# Redesigning a helical minibinder against GrpE

The target was GrpE from the Parcubacteria group, possibly only one domain of it: MDEENKQQNNDDIHVEKDADLDDSVVAEESSAETIKKLRTKLKEAEAKAAEYLSGWQRSQADFINFKKREAKEREEFLKFAAEPVISDFIEVLDNFDVAFQNKAEWEKVDKAWRDGVELIYNRMKSALTKNGVKVIDPEGLMFDPAFHMAVEMVSVKNADDDGKIVGVVHKGYSLNDRIIRPAKVKVGRHEEG

The starting binder had 81 residues: DDDDDDDDDDDDFEELASILEFLITLLEKLIAEIKAIQKYFYKNGVDPKIIKKVLKAAYTGLRKVKKSTTKQLKKTRIFLR

In silico complex, binder last:
Amino acid sequence: MDEENKQQNNDDIHVEKDADLDDSVVAEESSAETIKKLRTKLKEAEAKAAEYLSGWQRSQADFINFKKREAKEREEFLKFAAEPVISDFIEVLDNFDVAFQNKAEWEKVDKAWRDGVELIYNRMKSALTKNGVKVIDPEGLMFDPAFHMAVEMVSVKNADDDGKIVGVVHKGYSLNDRIIRPAKVKVGRHEEG
Amino acid sequence: DDDDDDDDDDDDFEELASILEFLITLLEKLIAEIKAIQKYFYKNGVDPKIIKKVLKAAYTGLRKVKKSTTKQLKKTRIFLR
């Protein structure tokens, strides 16, 4: 509704007090000015309220978008949080594996001490296994690029050993069927000559 | 509704935090056991280089694992609010 229209409609303040213009005319003009000022203030307040509503709606939209990004970041972190820890653990196991593969030097160590070191190793492996980690130690199996990385081809005399893993350089590991690290392997290649 | 979804995620983050706390405790115990074995070797004059090398690498590596685990635990707790 137009406030100027309300003022024009309220200008039927046709006052019949011609004999005393002082109070009746002044009061009616003062009332008309007051109404006009109040209508202006109301329009300004309504515009300010609309401005605040628009700002609030924008802030609400920004908050909703922030929550969506946060939820996605939480989901991705939960899915992959364990992998850096397990990868560092695997590096420790690799150091033990290197020592155990050096059988000539390892077997020179007193049995009680070998058993103690192997106990620590087995406790680490058990902790990983209990948390869904599986070892990929595929010697004698056929090479499979989903689980293995070939780092060397080795000549084999038997054609049945073509494509078989003849040595494991590094063990591989998976977490809940996700490959964390493929096994690094030597693969047999049979050539006639 | 979004708060309900966050509560379900909070249960998963609580489980993760518990696993990481358990691992930190285990790592502390393993590190201490390795250090005790190293001290015994030194005091008793046993010098198999392969054992010394393995235990030094294990000590260093397990401290790195503990640091990584602690970092992930801190991040997990941030997501718990």
């Amino acid at each position: 509704m137009d406030e100027e229209n309300k003022q024009q409609n309220n200008d039927d303040i046709h006052v019949e007090k011609d004999a005393d213009l002082d109070d009746s005319v002044v009061a009616e003009e003062s009332s008309a000015e007051t109404i006009k000022k109040l209508r202006t203030k109301l329009k300004e307040a309504e515009a300010k309220a609309a401005e605040y509503l628009s700002g609030w709606q924008r802030s609400q939209a920004d908050f909703i978008n922030f929550k969506k990004r946060e939820a996605k970041e939480r989901e991705e972190f939960l899915k992959f949080a364990a992998e850096p820890v397990i990868s560092d653990f695997i590096e420790v196991l690799d150091n033990f594996d290197v020592a155990f593969q050096n059988k000539a030097e390892w077997e020179k160590v007193d049995k009680a001490w070998r058993d103690g070191v192997e106990l620590i190793y087995n406790r680490m492996k058990s902790a990983l296994t209990k948390n869904g980690v599986k070892v990929i130690d595929p010697e004698g199996l056929m090479f499979d690029p989903a689980f293995h990385m070939a780092v060397e081809m080795v000549s084999v005399k038997n054609a049945d050993d073509d494509g078989k893993i003849v040595g494991v350089v590094h063990k591989g590991y998976s977490l809940n069927d996700r490959i964390i690290r493929p096994a690094k392997v030597k693969v047999g290649r049979h050539e006639e000559g | 509704d979004d708060d309900d979804d966050d509560d379900d995620d909070d249960d998963d983050f609580e489980e993760l935090a518990s696993i990481l706390e358990f691992l930190i405790t285990l790592l502390e115990k393993l590190i201490a056991e390795i250090k005790a074995i190293q001290k015994y070797f030194y005091k008793n004059g046993v010098d198999p280089k392969i054992i010394k090398k393995v235990l030094k690498a294990a000590y260093t590596g397990l401290r790195k694992v503990k640091k990584s685990t602690t970092k992930q635990l801190k991040k997990t707790r941030i997501f718990l609010r």

The binder's two helices lay across a largely helical site. GrpE offered nonpolar side chains, including Phe77, Leu78, Val85, Phe89, Phe96, Trp106 and Trp113, interspersed with charged Arg74, Asp88, Glu91 and Arg123. Every structure and binding effect here was computed rather than measured.

Each mutant was compared with the baseline, the best design up to that point. Substituted positions always belong to the binder.

## L23M, I37V and L55S

Ile37 packed against GrpE's Trp113, while Leu23 and Leu55 only grazed its Val85 and Val117. The combination was predicted to be strongly deleterious. No reliable binding pose emerged. Trimming Ile37 and making position 55 polar may have removed nonpolar surface needed for binding or folding.

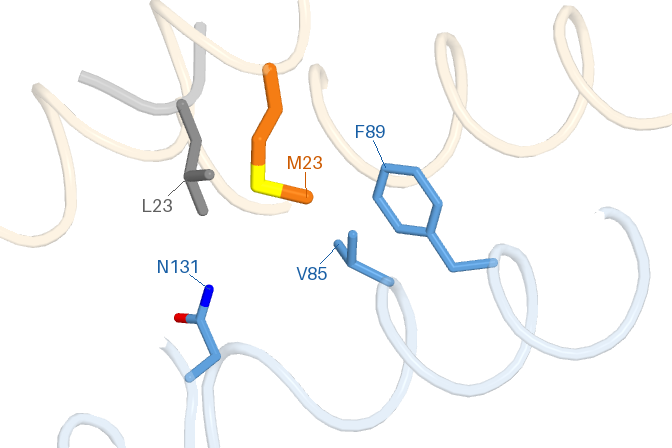
L23M beside Val85, Phe89 and Asn131, with the old side chain gray, the new one orange and target residues blue. Throughout, dashed lines are the polar contacts of just the one model drawn; the text goes by what most predictions agree on, which may be fewer bonds.

## D12Y and S68K

Asp12 rested on the target's Leu78, and Ser68 touched its Val85 while hydrogen-bonding to its Asp88. Predicted affinity was far lower, and the binder could not be placed with confidence. Lysine might seem a natural partner for aspartate, but a long side chain may not fit where serine did.

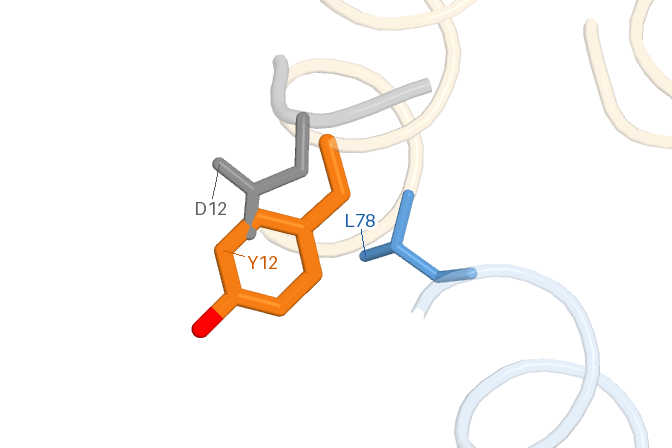
D12Y near target Leu78, overlaid on the earlier pose.

## L30A, I50T and V65A

Leu30 lay against GrpE's Arg123, Ile50 against its Ala99, Glu105 and Trp106, and Val65 against its Asp88 and Phe89. These substitutions were predicted to destabilize the complex severely. Ala30 only brushed target Ile120, Thr50 had no lasting contact, and Ala65 no longer reached Phe89. Lost hydrophobic packing was the likely cost.

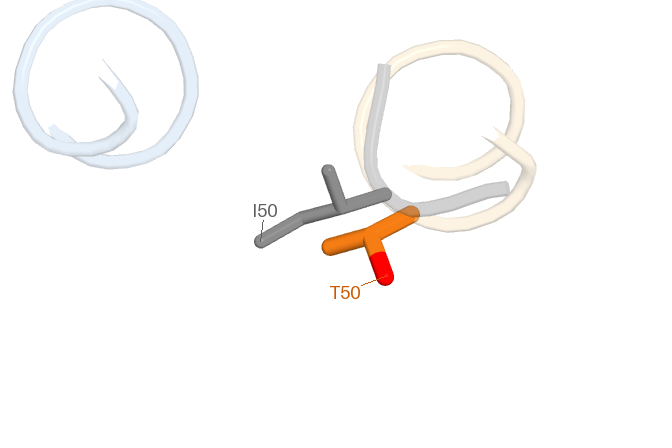
I50T, with the old binder overlaid on the new pose and no target residue close enough to draw.

## F13W and A57G

Phe13 nestled among the target's Arg74, Phe77 and Leu78, and Ala57 met its Asn95. The pair was predicted to be highly damaging, leaving no dependable pose. Tryptophan may have been too bulky, or glycine may have loosened the second helix.

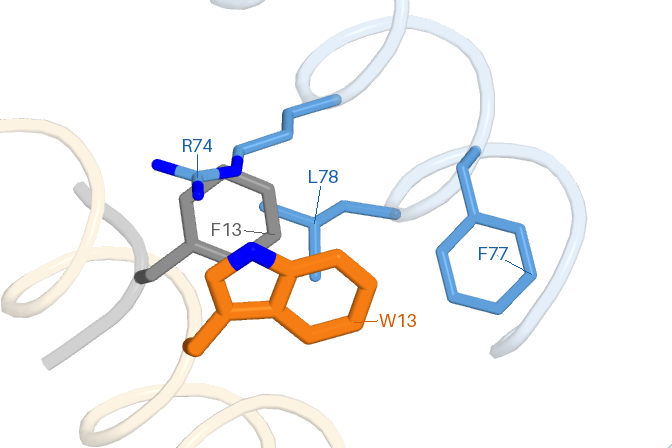
F13W with target Arg74, Phe77 and Leu78.

## D2Y, I50M and Q72F

Asp2 had no regular partner, Ile50 sat on GrpE's Ala99, Glu105 and Trp106, and Gln72 touched its Ala81 and Val85, hydrogen-bonding to the Ala81 backbone. Predicted affinity fell sharply. Tyr2 remained unengaged and Met50 kept the same partners. Phe72 gave up the hydrogen bond and reached target Phe77 and Ala82, while binder Ser68 and Thr69 left Val85. The ring may have wedged this stretch away from the target.

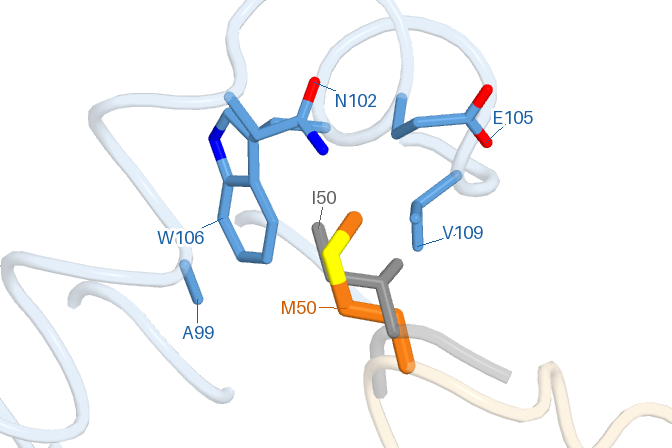
I50M with target Ala99, Glu105 and Trp106.

## E33R, I51P and A57R

Glu33 formed a salt bridge with the target's Arg123, Ile51 contacted its Trp106 and Val109, and Ala57 touched its Asn95. This mutant was predicted to be deleterious. Arg57 gained a hydrogen bond to Asn95, but the salt bridge disappeared and Pro51 traded Trp106 for target Trp113. Reversing the charge near Arg123 and placing proline within a helix were both plausible costs.

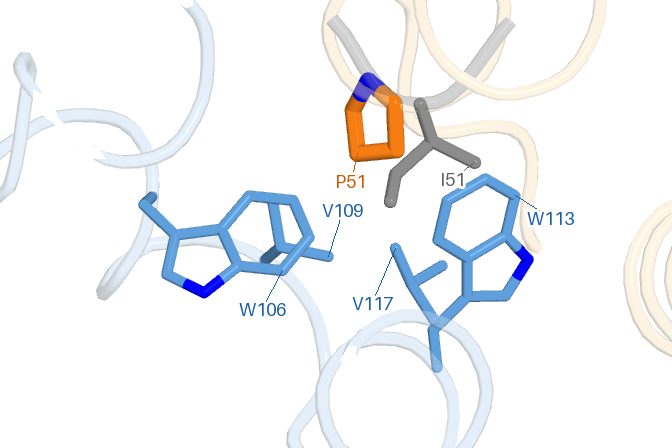
I51P with target Trp106, Val109 and Trp113.

## F13L, F41I and F79K

Phe13 and Phe79 both packed against GrpE's Arg74 and Phe77, also reaching its Leu78 and Glu73, respectively. Phe41 lay on its Trp113. Replacing these rings was predicted to be very damaging. Ile41 held on to Trp113, but Leu13 kept only Phe77, which Lys79 scarcely reached. Binder Asp10 also lost its salt bridge to Arg74, suggesting that the rings had helped secure this end of the interface.

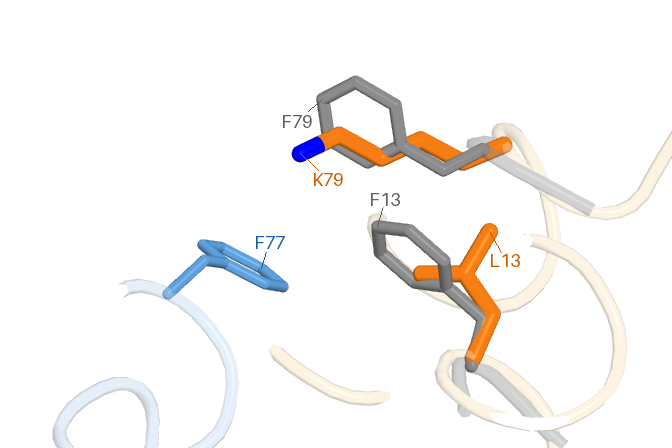
F13L and F79K near target Phe77, with the old binder overlaid on the new pose.

## L16E and E33N

Leu16 packed against the target's Leu78, and Glu33 paired with its Arg123. The prediction was a much less stable complex, with no trustworthy pose. Adding a charge beside a nonpolar patch and removing one from a salt bridge could each have contributed.

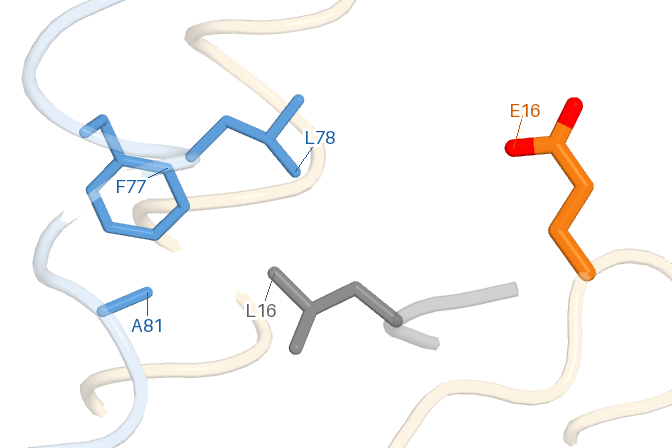
L16E near target Phe77, Leu78 and Ala81, overlaid on the earlier pose.

## T76M and L80W

Thr76 lightly touched GrpE's Phe77, and Leu80 had no consistent target contact. Enlarging both was predicted to be strongly deleterious. The binder found no clear pose, and the sparse original contacts did not explain why.

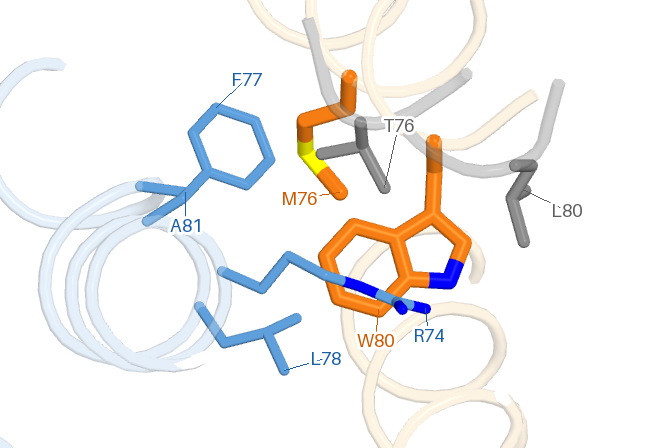
T76M and L80W with target Arg74, Phe77 and Leu78.

## D9I and K49P

Asp9 just reached the target's Arg74, while Lys49 had no steady partner on GrpE. The pair was predicted to be beneficial and became the baseline. Ile9 still only grazed Arg74, and Pro49 stayed unengaged. Elsewhere, binder Leu62 gained target Phe89 and binder Ile37 lost Trp113. These contacts offered no clear explanation, though proline can suit the start of a helix, where residue 49 appeared to sit.

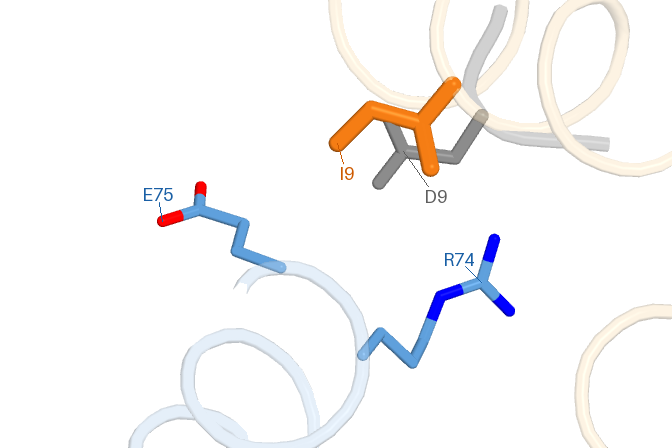
D9I with target Arg74 and Glu75.

## A57K, K75A and F79M

Ala57 met GrpE's Asn95 and Lys75 leaned on its Phe77. Phe79 packed against its Arg74 and Phe77, with a backbone hydrogen bond to Arg74. Predicted affinity was much lower than the baseline's. Lys57 retained Asn95, but Ala75 and Met79 made no stable contact, and binder Phe13 slipped off Arg74 and Leu78. The end of the second helix probably helped hold the first in place.

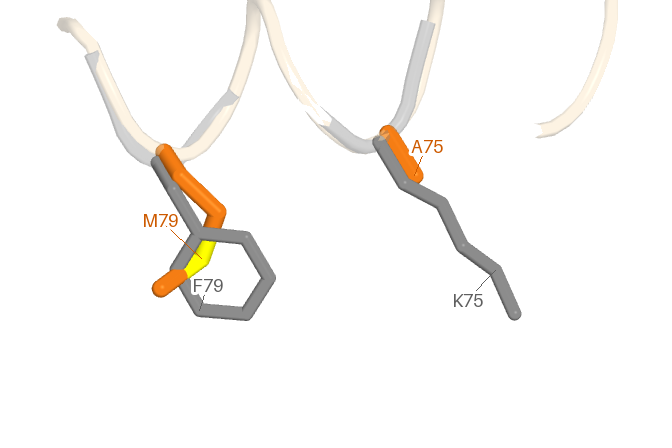
F79M and K75A, with the old binder overlaid on the new pose and no target residue close enough to draw.

## I34Y and V65G

Ile34 rested on the target's Ile120, and Val65 on its Asp88 and Phe89. The substitutions were predicted to destabilize the complex greatly. Tyr34 and Gly65 made only faint contact, and binder Leu62 lost Phe89. As with alanine earlier, shrinking position 65 may have left a gap over that ring.

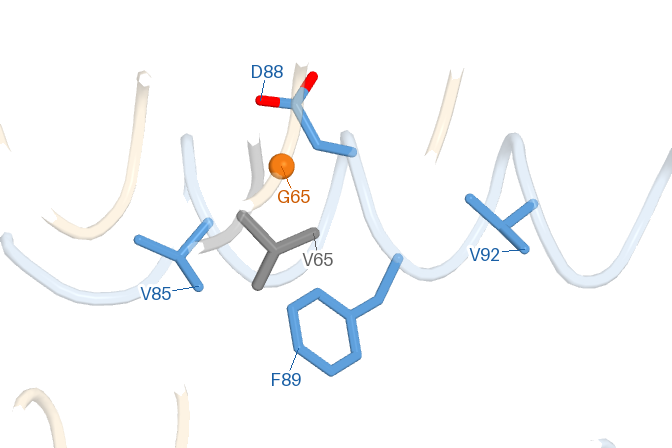
V65G with target Val85, Asp88, Phe89 and Val92.

## L16I and L30Y

In this baseline, Leu16 skimmed GrpE's Phe77, Leu78 and Ala81, and Leu30 its Ile120, Arg123 and Met124. The mutant was predicted to be highly damaging. Yet Ile16 packed more firmly on Leu78, as did Tyr30 on Arg123 and Met124, so the contacts did not account for the result.

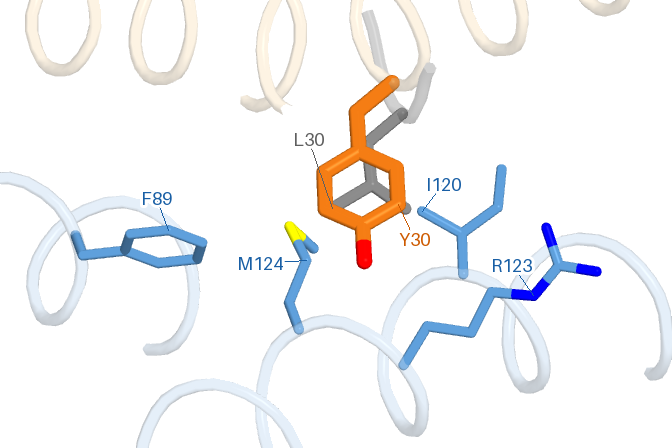
L30Y with target Ile120, Arg123 and Met124.

## I50A and S68E

Ile50 covered the target's Ala99, Glu105 and Trp106, while Ser68 touched its Val85 and hydrogen-bonded to its Asp88. Predicted affinity dropped steeply. Ala50 lost most of that packing, and Glu68 brought a negative charge close to Asp88. Repulsion was plausible, although the earlier lysine mutant suggested that size might matter here too.

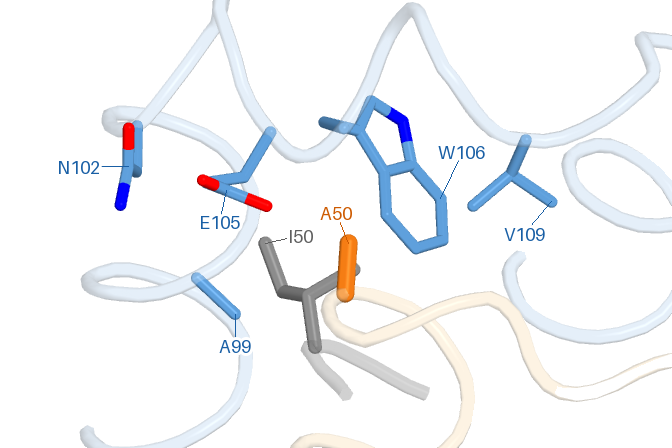
I50A with target Ala99, Glu105, Trp106 and Val109.

## L30A, E33I and F79K

Leu30 lightly contacted GrpE's Ile120, Arg123 and Met124. Glu33 bridged to its Arg123, and Phe79 engaged its Arg74 and Phe77. Together, the substitutions were predicted to be severely deleterious. No convincing pose remained, perhaps because widely separated parts of the interface were weakened at once.

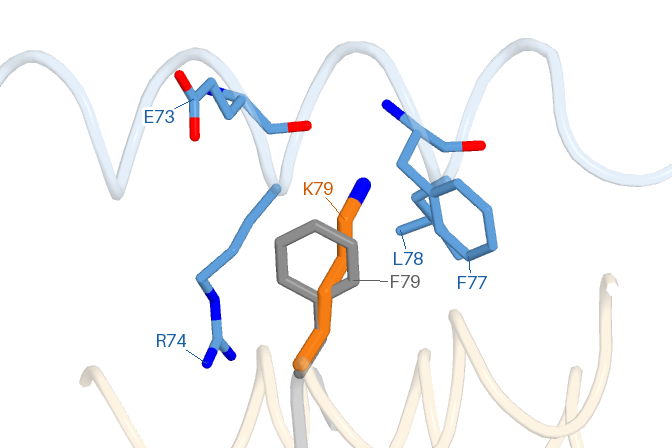
F79K near target Arg74 and Phe77, overlaid on the earlier pose.

## F41Y and T76L

Phe41 packed against the target's Trp113, and Thr76 brushed its Phe77. This pair was predicted to destabilize the complex substantially. Leu76 settled on Phe77, but Tyr41 lost Trp113, which binder Ile37 and Ile51 now contacted. The hydroxyl may have suited that patch poorly, though methionine at 76 had also appeared in an unfavorable mutant.

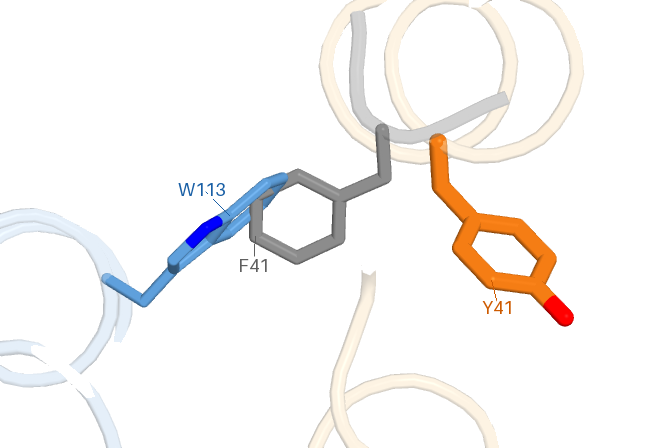
F41Y with target Trp113.

## L23F, A57V and G61Y

Leu23 lay on GrpE's Phe89, Ala57 met its Asn95, and Gly61 grazed its Val92. Predicted affinity was far lower. Phe23 extended to target Leu128 and Asn131, Val57 kept Asn95, and Tyr61 pressed against target Glu91 and Val92. Meanwhile, binder Lys64 lost its salt bridge to target Asp88. A large ring in place of glycine may have disturbed the second helix's seating.

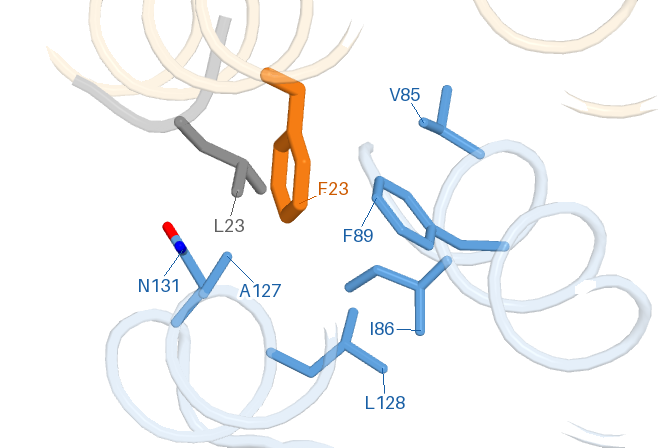
L23F with target Phe89, Ala127, Leu128 and Asn131.

## L23F, K29D and Q72V

Leu23 packed against the target's Phe89, Lys29 lacked a steady partner, and Gln72 hydrogen-bonded to the backbone of target Ala81. The combination was predicted to be advantageous and was kept. Phe23 contacted GrpE's Phe89, Ala127, Leu128 and Asn131, Asp29 formed a salt bridge with its Arg123, and Val72 packed on its Ala81 and Val85.

Better packing and charge pairing probably outweighed the lost hydrogen bond and some lost contacts at binder Ile34 and Leu62, though no substitution could be credited alone. The return of Phe23 suggested that the previous mutant's trouble lay at position 57 or 61.

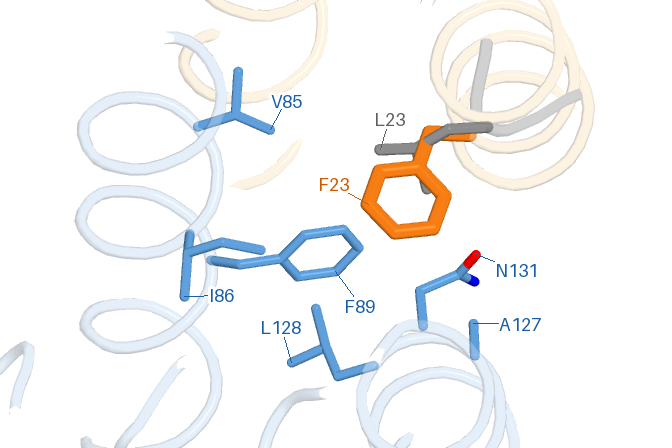
L23F with target Val85, Phe89, Ala127, Leu128 and Asn131.

## The final design

The best design carried D9I, L23F, K29D, K49P and Q72V. Its interface was modelled with confidence, and its predicted affinity was much higher than that of the start.

Final sequence: DDDDDDDDIDDDFEELASILEFFITLLEDLIAEIKAIQKYFYKNGVDPPIIKKVLKAAYTGLRKVKKSTTKVLKKTRIFLR

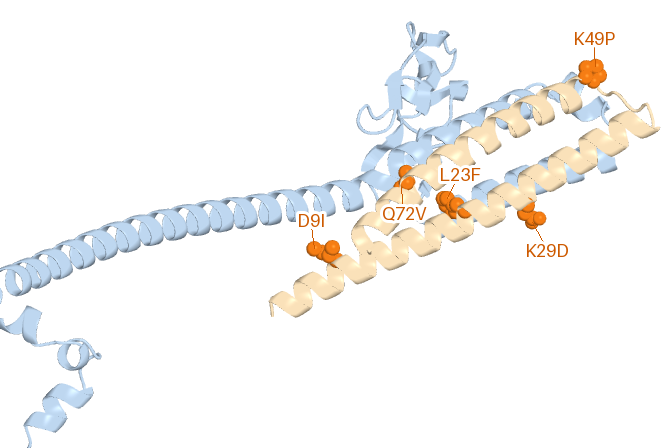
The final complex, with the target pale blue, the binder pale orange and substituted side chains as orange spheres.

## What GrpE wants from a binder

Because substitutions came in groups, the preferences at single positions remained inferences. The predictions favored a well-fitted nonpolar face along both helices. Binder Phe13 and Phe79 covered the target's Arg74 and Phe77, while Phe23, Leu27 and Val65 surrounded its Phe89. Binder Leu30 met target Ile120 and Met124, Ile37 and Tyr40 met Trp113, Ile50 and Ile51 met Trp106, and Val54 and Ala58 met Phe96. Compact Val72 suited the surface formed by target Ala81 and Val85.

They also favored complementary polar partners: binder Asp10 for target Arg74, Asp29 and Glu33 for Arg123, Lys64 for Asp88 and Glu91, and small Ser68 for Asp88.

The predictions weighed against mutants that shrank the packing residues at binder positions 30, 50 or 65, replaced the phenylalanines at 13, 41 or 79, removed the acid at 33, or added bulk at 57, 61, 68 or 76. Extra contacts alone did not ensure higher predicted affinity, especially when they came at the expense of existing ones.